Designing a nanobody against a chemokine domain from Tachysurus vachellii

How do you grip a surface that is both greasy and charged? At this site on the interleukin-8-like domain of a Tachysurus vachellii protein, leucine, isoleucine and phenylalanine side chains lie among lysines and an arginine. A binder has to cover the nonpolar groups without cutting the charges off from water or a polar partner.

Target sequence: MTEGLFIQQPRCKCTKTIPMKFPDHLIVKMEKFQPGPHCKNTEIIATVKLIKLFTRCLNPDDVQVQNALKRRNLV

Starting nanobody: QVQLVESGGGLVRTGGSLRLSCAASGSVTEFLLFKWYRQAPGLQREWIATIVSSSNIDYASSVEGRFTGSRENEETVYLYLNNLEPEDTAVYYCEVLDLEPYEDYWGQGTQVTVSS

Every structure and effect described here comes from computer prediction, with nothing measured. Residues are numbered sequentially along each chain, not by an antibody scheme.

At the start, the binder's CDR1 meets target Lys52 and Phe54, CDR2 meets target Pro23, His25, Leu26 and Leu50, and CDR3 reaches from target Ile18, Pro19 and Lys21 across to Leu50 and Phe54. All mutations are in the binder. Each variant is built on and compared with the baseline, the best design so far.

1. With Glu30 to Phe in CDR1 and Glu100 to Gly in CDR3, is the variant predicted to bind more tightly than the baseline? No, about as tightly, so the baseline stays. Position 30 gives up a salt bridge with target Lys52 and lies against target Phe54 instead, while binder Phe31 picks up target Ile51. Position 100 only grazes target Arg56 either way. New nonpolar contact may offset the lost charge pair.

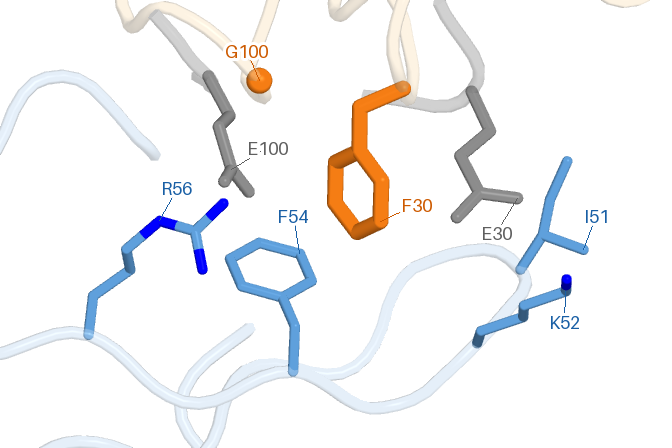
Glu30 to Phe and Glu100 to Gly near target Ile51, Lys52, Phe54 and Arg56, with old side chains gray, new ones orange and target residues blue. Only one of the repeated predictions is pictured each time, with dashes for its possible hydrogen bonds; a bond that most other predictions lack is treated as absent in the text.

2. What is the call on Phe31 to Met and Leu33 to Met in CDR1, with Tyr102 to Gln in CDR3: keep, cut or indifferent? Indifferent; predicted binding is flat. Flexible Met31 reaches target Ile18, Leu50 and Arg56 as well as Phe54, and Met33 settles against target Pro23 and Leu50. Gln102, however, loses the tyrosine's contact with target Ile18 and its hydrogen bonds to the backbone of Pro19 and Lys21. Binder Asp104 also loses its salt bridge with target Lys21. Gains and losses plausibly cancel.

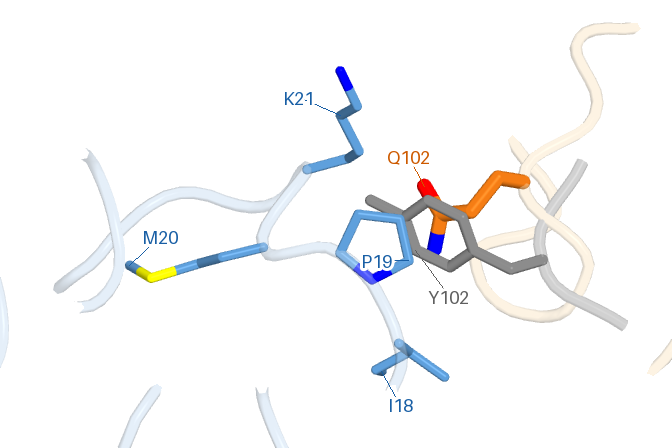
Tyr102 to Gln beside target Ile18, Pro19, Met20 and Lys21.

3. In which direction do Leu99 to Phe and Glu100 to Leu, both in CDR3, push predicted binding? Sharply upward, and both join the baseline. Phe99 keeps the leucine's contacts with target Leu50 and Phe54, adds Phe22, and hydrogen bonds through its own backbone to target Arg56. Binder Leu33 gains target Leu26, and binder Leu97 gains target Phe22. A broad ring probably fills this hydrophobic patch more fully. Leu100 still only skims target Arg56, but the pair is not separated, so the credit is shared.

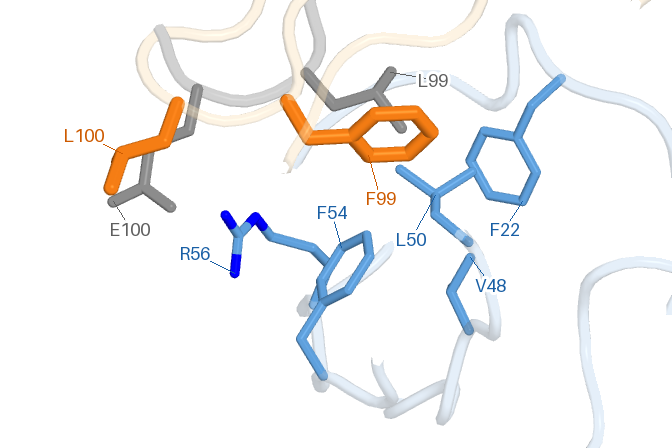
Leu99 to Phe and Glu100 to Leu with target Phe22, Val48, Leu50, Phe54 and Arg56.

4. Do Leu32 to Val in CDR1, Leu100 to Asp and Tyr102 to His give tighter predicted binding than the baseline? No, far weaker, and they are dropped. His102 still rests on target Ile18 and Pro19 but loses Lys21 and the backbone hydrogen bonds, perhaps because its smaller ring falls short. Binder Leu33 leaves target Phe22 and Leu26. Positions 32 and 100 remain marginal, and Asp100 forms no salt bridge with target Arg56. The blame cannot be divided.

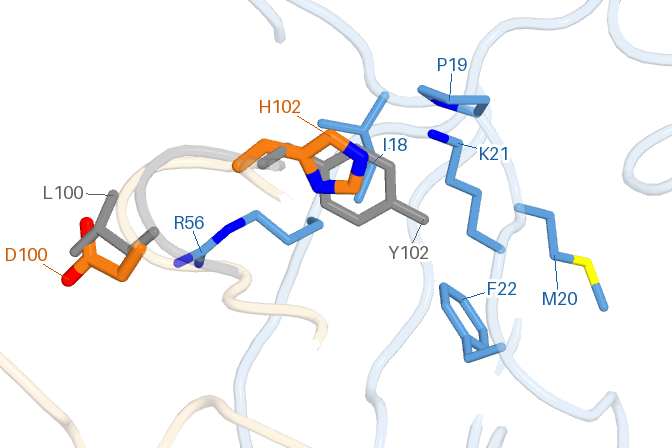
Tyr102 to His and Leu100 to Asp near target Ile18, Pro19, Lys21 and Arg56.

5. Keep, cut or indifferent on Phe31 to Asp? Indifferent; computed binding hardly moves, and Phe31 stays. The aspartate retains contact with target Phe54, forms a salt bridge with target Lys52 and hydrogen bonds to the backbone of target Ile51 and Lys52. Meanwhile binder Leu33 loses target Leu26 and binder Leu97 loses target Phe22. The new polar bonds may only repay that lost packing and the cost of stripping water from a carboxylate.

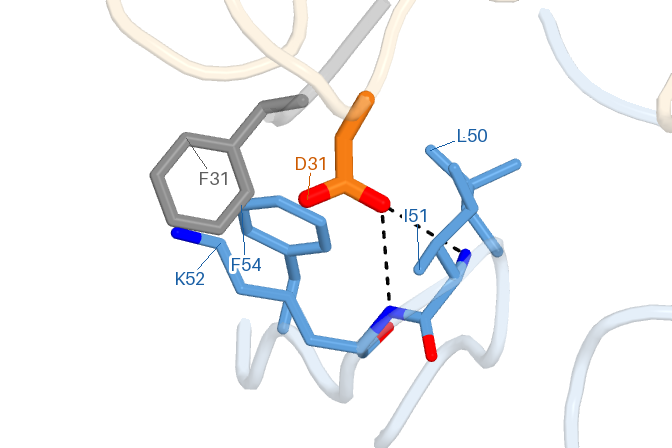
Phe31 to Asp beside target Leu50, Ile51, Lys52 and Phe54.

6. Which way do Leu33 to Gly, Leu97 to Gly in CDR3 and Leu100 to Glu move predicted binding? Steeply downward, so the baseline holds. The variant has no reliable placement on the target, leaving only the old contacts to reason from. Leu33 lies against target Phe22, Leu26 and Leu50, and Leu97 against target Lys21 and Phe22. Glycines would remove that nonpolar cover and loosen both loops, a likely cause, though the change at 100 may contribute.

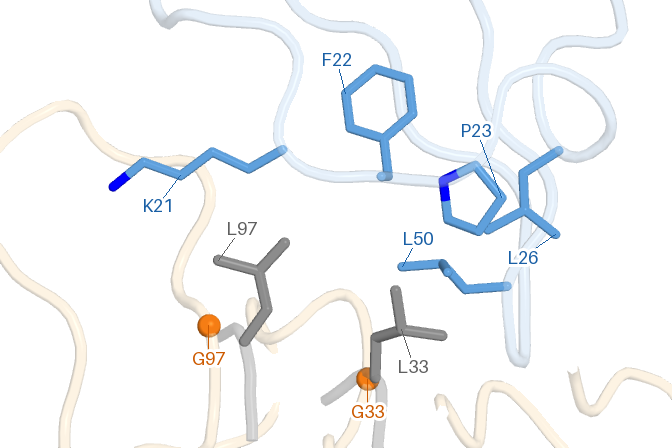
Leu33 to Gly and Leu97 to Gly with target Lys21, Phe22, Pro23, Leu26 and Leu50.

7. Is the Phe31 to Tyr variant predicted to bind more tightly than the baseline? Yes, more tightly, and Tyr31 is carried forward. The ring sits against target Phe54 as before, and the added hydroxyl shows no hydrogen bond to the target. Elsewhere, binder framework residue Arg71 gains target Ile51 and binder Phe99 gains target Val48. A small shift in seating may be responsible, but the contacts at 31 do not explain the gain.

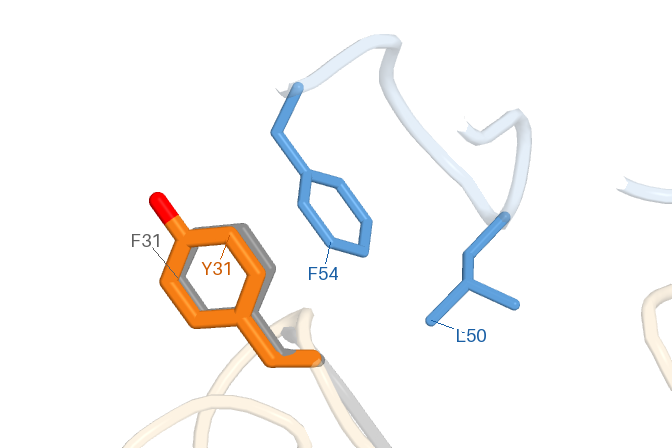
Phe31 to Tyr next to target Leu50 and Phe54.

8. What is the call on Tyr31 to Arg with Asn56 to Ile in CDR2? Indifferent; predicted binding is level, and neither is adopted. Arg31 still lies against target Phe54, as its long, flat-ended side chain allows. Ile56, like the asparagine, only brushes target His25 and Leu26. Binder Phe99 and Leu100 gain packing with target Arg56, while Phe99 loses target Phe54 and binder Leu33 loses target Leu26 and Leu50. The contacts seem to be redistributed without net benefit.

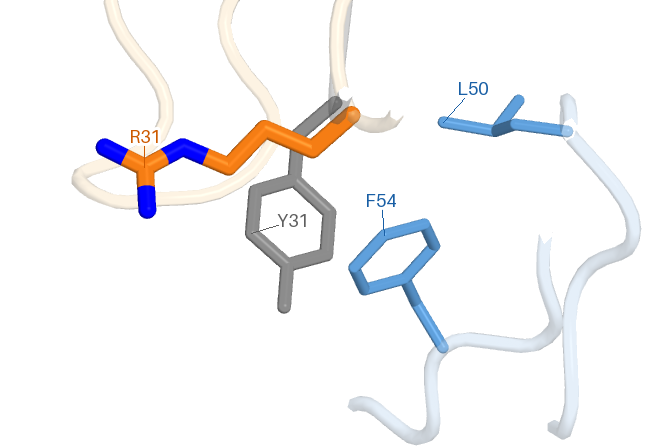
Tyr31 to Arg next to target Leu50 and Phe54.

9. In which direction does Val52 to Ser in CDR2 push predicted binding? Nowhere; it stays about where it was, and the valine remains. Valine touches target Leu26 and Leu50, whereas the smaller, polar serine reaches only Leu26. The contact with Leu50 appears dispensable from this position, possibly because binder Leu33 and Phe99 also cover it.

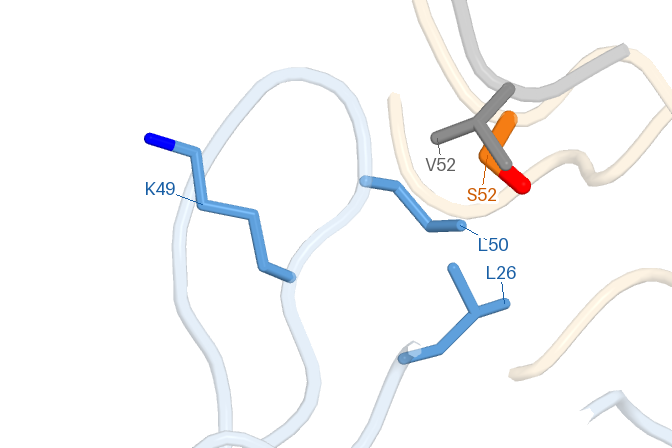
Val52 to Ser near target Leu26, Lys49 and Leu50.

10. Do Leu33 to Arg and Phe99 to Tyr make a tighter predicted binder than the baseline? No, a much weaker one, with no dependable bound structure, and both are discarded. Arginine would put a charge where Leu33 meets target Leu26 and Leu50. Tyrosine would add a hydroxyl where Phe99 nestles among target Phe22, Val48, Leu50 and Phe54. Burying either polar group could be costly, and this variant cannot tell them apart.

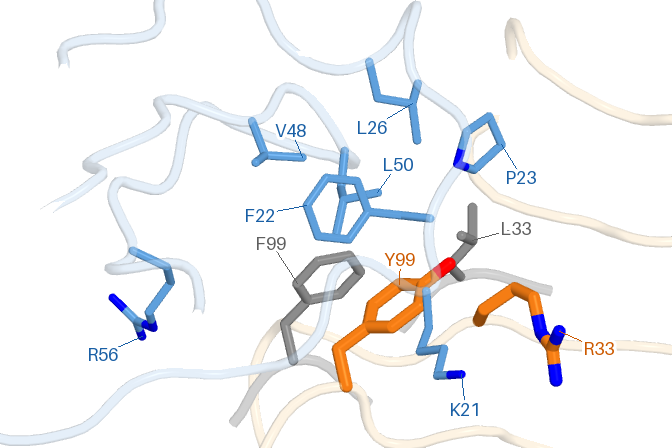
Phe99 to Tyr and Leu33 to Arg among target Phe22, Leu26, Val48 and Leu50.

11. Keep, cut or indifferent on Asp58 to Gln in CDR2, Leu97 to Phe and Phe99 to Trp? Cut; predicted binding worsens greatly, and the complex cannot be modelled with confidence. In the baseline, Asp58 hydrogen bonds to target His25, while Leu97 and Phe99 both press on target Phe22. Enlarging both CDR3 residues may crowd that spot, and neutral glutamine may be a poorer partner for the histidine.

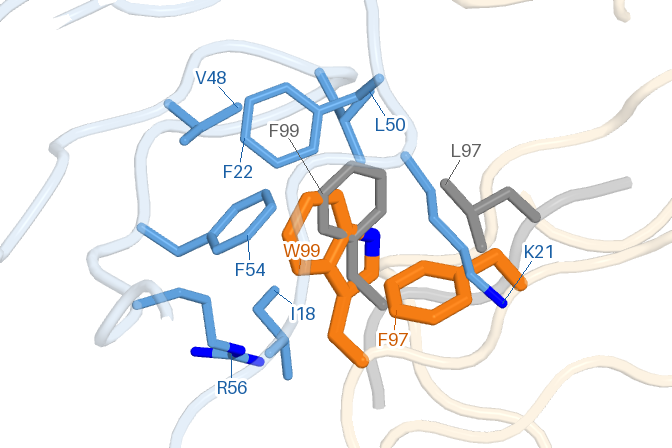
Phe99 to Trp and Leu97 to Phe with target Lys21, Phe22, Val48, Leu50 and Phe54.

12. Which way does Tyr102 to Arg move predicted binding? Far downward, so the tyrosine stays. No credible bound arrangement emerges. Tyr102 lies along target Ile18, Pro19 and Lys21 and hydrogen bonds to the backbone of the latter two. Arginine can donate hydrogen bonds too, but it probably fits this loop less well than a ring, and it would bring positive charge close to target Lys21.

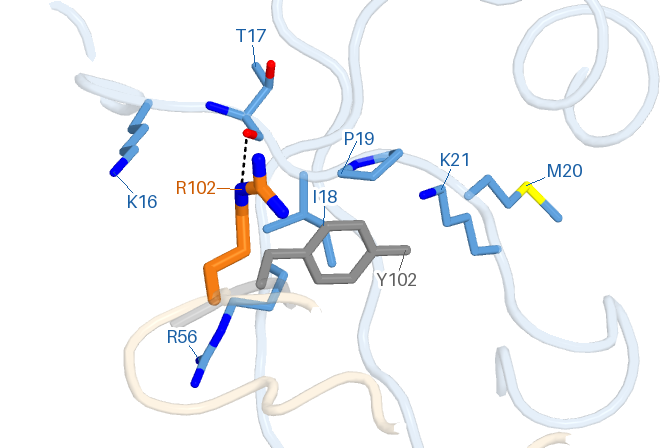
Tyr102 to Arg near target Ile18, Pro19, Lys21 and Arg56.

13. With Phe99 to Asp and Tyr102 to Asn, is binding predicted to be tighter than the baseline's? No, far weaker, and the variant is set aside. Its position on the target is uncertain. Both CDR3 rings give way to short polar groups: aspartate would face the hydrophobic patch around target Phe22 and Leu50, and asparagine would probably be too short to cover target Ile18 through Lys21.

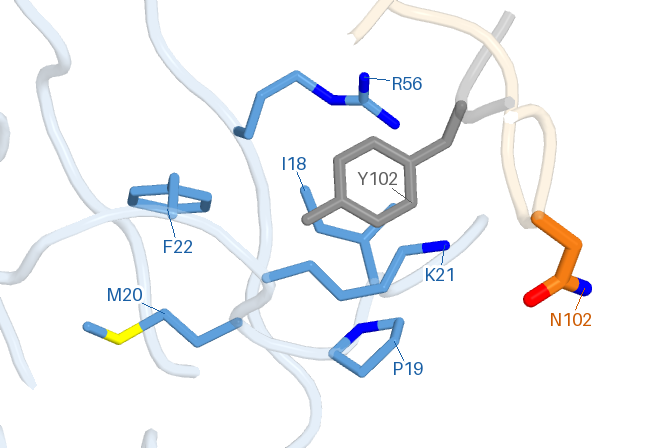
Tyr102 to Asn, with the variant laid onto the earlier design's pose, near target Ile18, Pro19, Lys21 and Phe22.

14. What is the call on Tyr102 to Val? Cut; computed binding falls a long way, with no trustworthy complex. Valine is nonpolar and uncharged, but it lacks the tyrosine's reach along target Ile18, Pro19 and Lys21, and its side chain cannot hydrogen bond. Read alongside variant 12, this suggests that the position needs shape and polar contact together, and that unwanted charge is not the whole story.

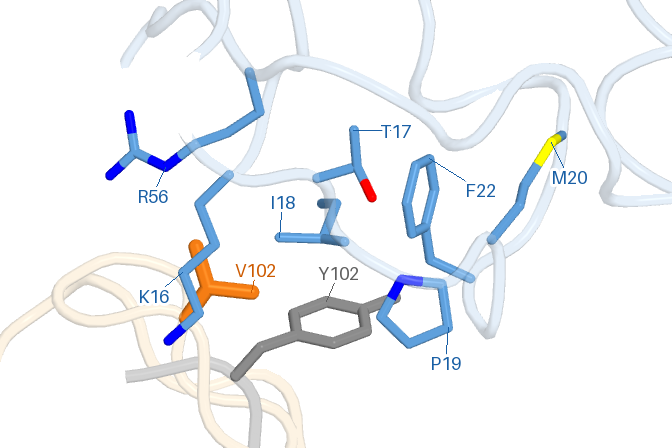
Tyr102 to Val near target Ile18, Pro19, Met20 and Phe22.

15. In which direction do Leu32 to Phe, Val52 to Leu and Ile57 to Arg in CDR2 push predicted binding? Downward, and none is retained. Leu52 keeps target Leu26 but trades Leu50 for His25. Binder Leu33 also loses target Leu50, and binder Arg71 loses target Ile51. Position 32 still only grazes target Leu50, and 57 makes no steady contact before or after. Since Ser52 gives up Leu50 harmlessly, a wider shift of the loops is a likelier cause than that one exchange.

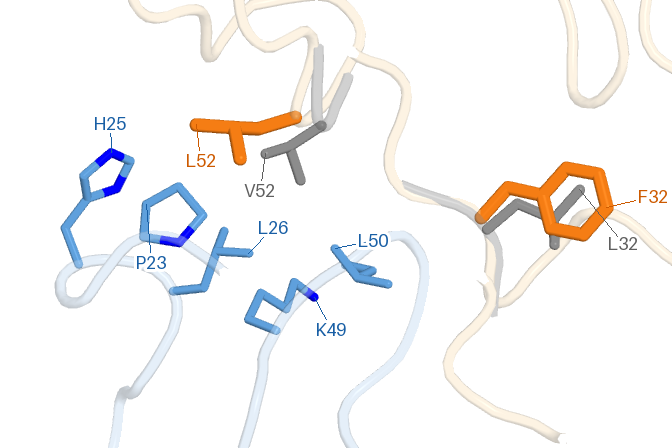
Val52 to Leu and Leu32 to Phe with target His25, Leu26, Lys49 and Leu50.

16. Is the Leu32 to Lys variant expected to bind more tightly than the baseline? No, less tightly, so Leu32 stays. Either side chain makes only glancing contact with target Leu50, yet binder Leu33 loses target Leu26, and binder framework residues Arg71 and Glu74 lose target Ile51. The effect looks indirect. Leu32 may help hold CDR1 in shape, which would also fit the declines in the variants carrying valine or phenylalanine here.

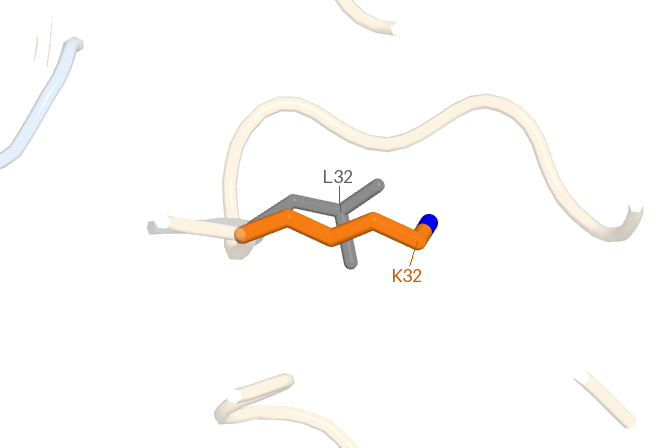
Leu32 to Lys, with no target residue close enough to be drawn.

17. Keep, cut or indifferent on Phe34 to Trp in CDR1, with Val52 to Ile and Ser54 to Pro in CDR2? Keep; predicted binding improves, and all three enter the baseline. Ile52 preserves the valine's contacts with target Leu26 and Leu50. Pro54 newly brushes target Ile51, and position 34 has no steady target contact in either form. Binder Leu33, Asp58 and Arg71 actually lose some packing, so the contacts do not account for the gain. Proline may stiffen CDR2 and tryptophan may firm up the fold, but neither is tested alone.

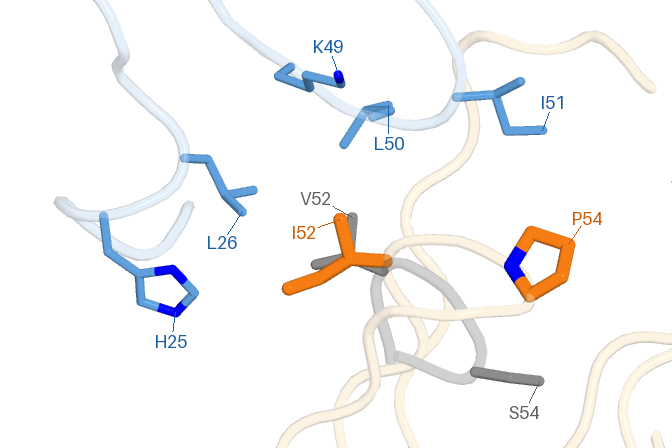
Val52 to Ile and Ser54 to Pro near target Leu26, Lys49, Leu50 and Ile51.

18. Which way do Phe99 to Tyr and Tyr102 to Arg move predicted binding? Strongly downward, leaving the baseline unchanged. Again there is no convincing bound structure. Arginine removes the ring that lies along target Ile18, Pro19 and Lys21, and it causes a comparable fall by itself in variant 12. A hydroxyl near target Phe22 and Leu50 may add to the harm, but this result says little about Tyr99 alone.

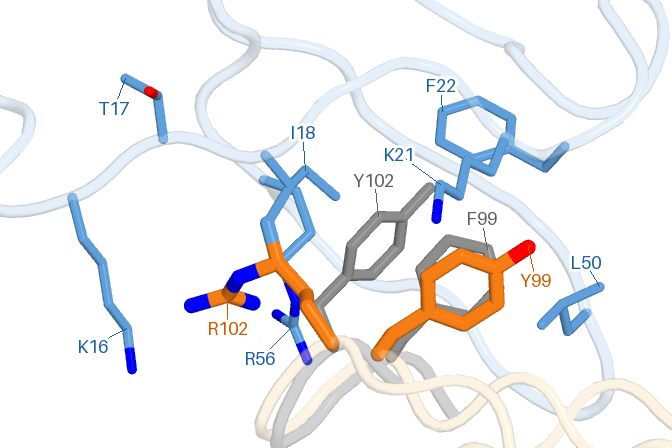
Phe99 to Tyr and Tyr102 to Arg near target Ile18, Lys21, Phe22, Leu50 and Arg56.

19. Do Tyr31 to Phe and Phe99 to Ile give tighter predicted binding than the baseline? No, far weaker, and both are rejected. Ile99 keeps target Leu50 and Phe54 but loses Phe22, Val48 and the backbone hydrogen bond to Arg56. Binder Leu33, Ile52 and Leu97 also lose nonpolar contacts. Phe31 retains target Phe54 and adds Lys52, though it reverses the gain of variant 7. The size of the fall suggests that isoleucine also fills the patch less well than a ring does.

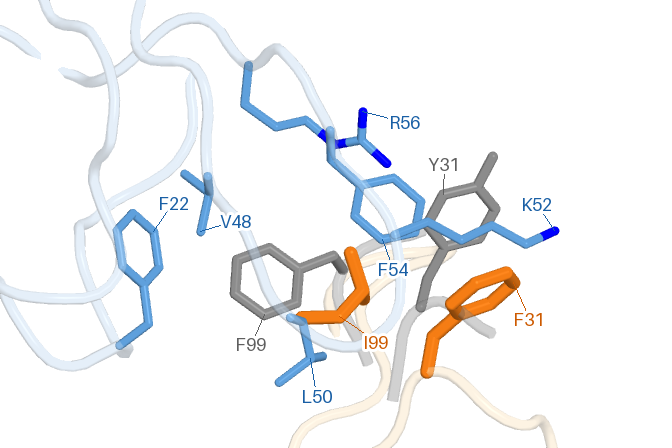
Phe99 to Ile and Tyr31 to Phe with target Phe22, Val48, Leu50, Lys52, Phe54 and Arg56.

The best design overall is variant 17, which has a confidently modelled interface and is predicted to bind far better than the starting nanobody. It carries Phe31 to Tyr, Phe34 to Trp, Val52 to Ile, Ser54 to Pro, Leu99 to Phe and Glu100 to Leu.

Final sequence: QVQLVESGGGLVRTGGSLRLSCAASGSVTEYLLWKWYRQAPGLQREWIATIISPSNIDYASSVEGRFTGSRENEETVYLYLNNLEPEDTAVYYCEVLDFLPYEDYWGQGTQVTVSS

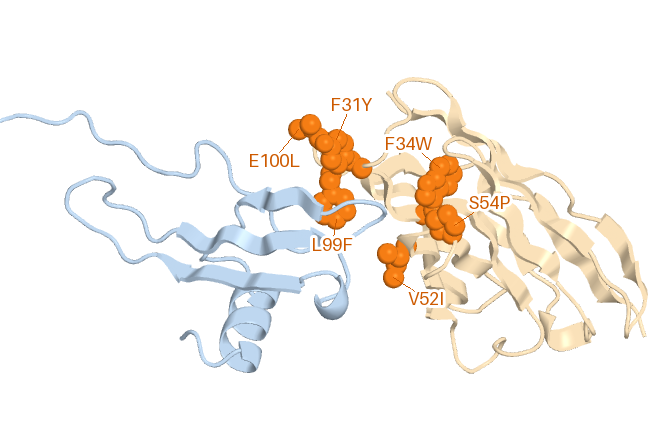
The whole final complex, with the target pale blue, the binder pale orange and side chains that differ from the start as orange spheres.

What does this target want from a binder? The predictions favor two aromatic anchors in CDR3. Phe99 fills the patch formed by target Phe22, Val48, Leu50 and Phe54, although it is never changed alone. Tyr102 lies along target Ile18, Pro19 and Lys21 and hydrogen bonds to that loop's backbone. Around them, the favored design places Leu97 on target Lys21 and Phe22, and Leu33 and Ile52 on target Leu26. Its polar contacts pair binder Glu30, Asp58 and Asp104 with target Lys52, His25 and Lys21 respectively.

Binder position 31, against target Phe54, accepts varied chemistry, with tyrosine preferred over phenylalanine. Position 52 tolerates serine, and the benefit of Ile52 comes as a set with Trp34 and Pro54. The predictions argue against replacing Tyr102, whose loss is tolerated only in an early variant with two methionines added. They also disfavor variants with a smaller, larger or more polar residue in place of Phe99, glycine or arginine at 33, glycine or phenylalanine at 97, or a substitute for Leu32, which appears to matter despite hardly meeting the target.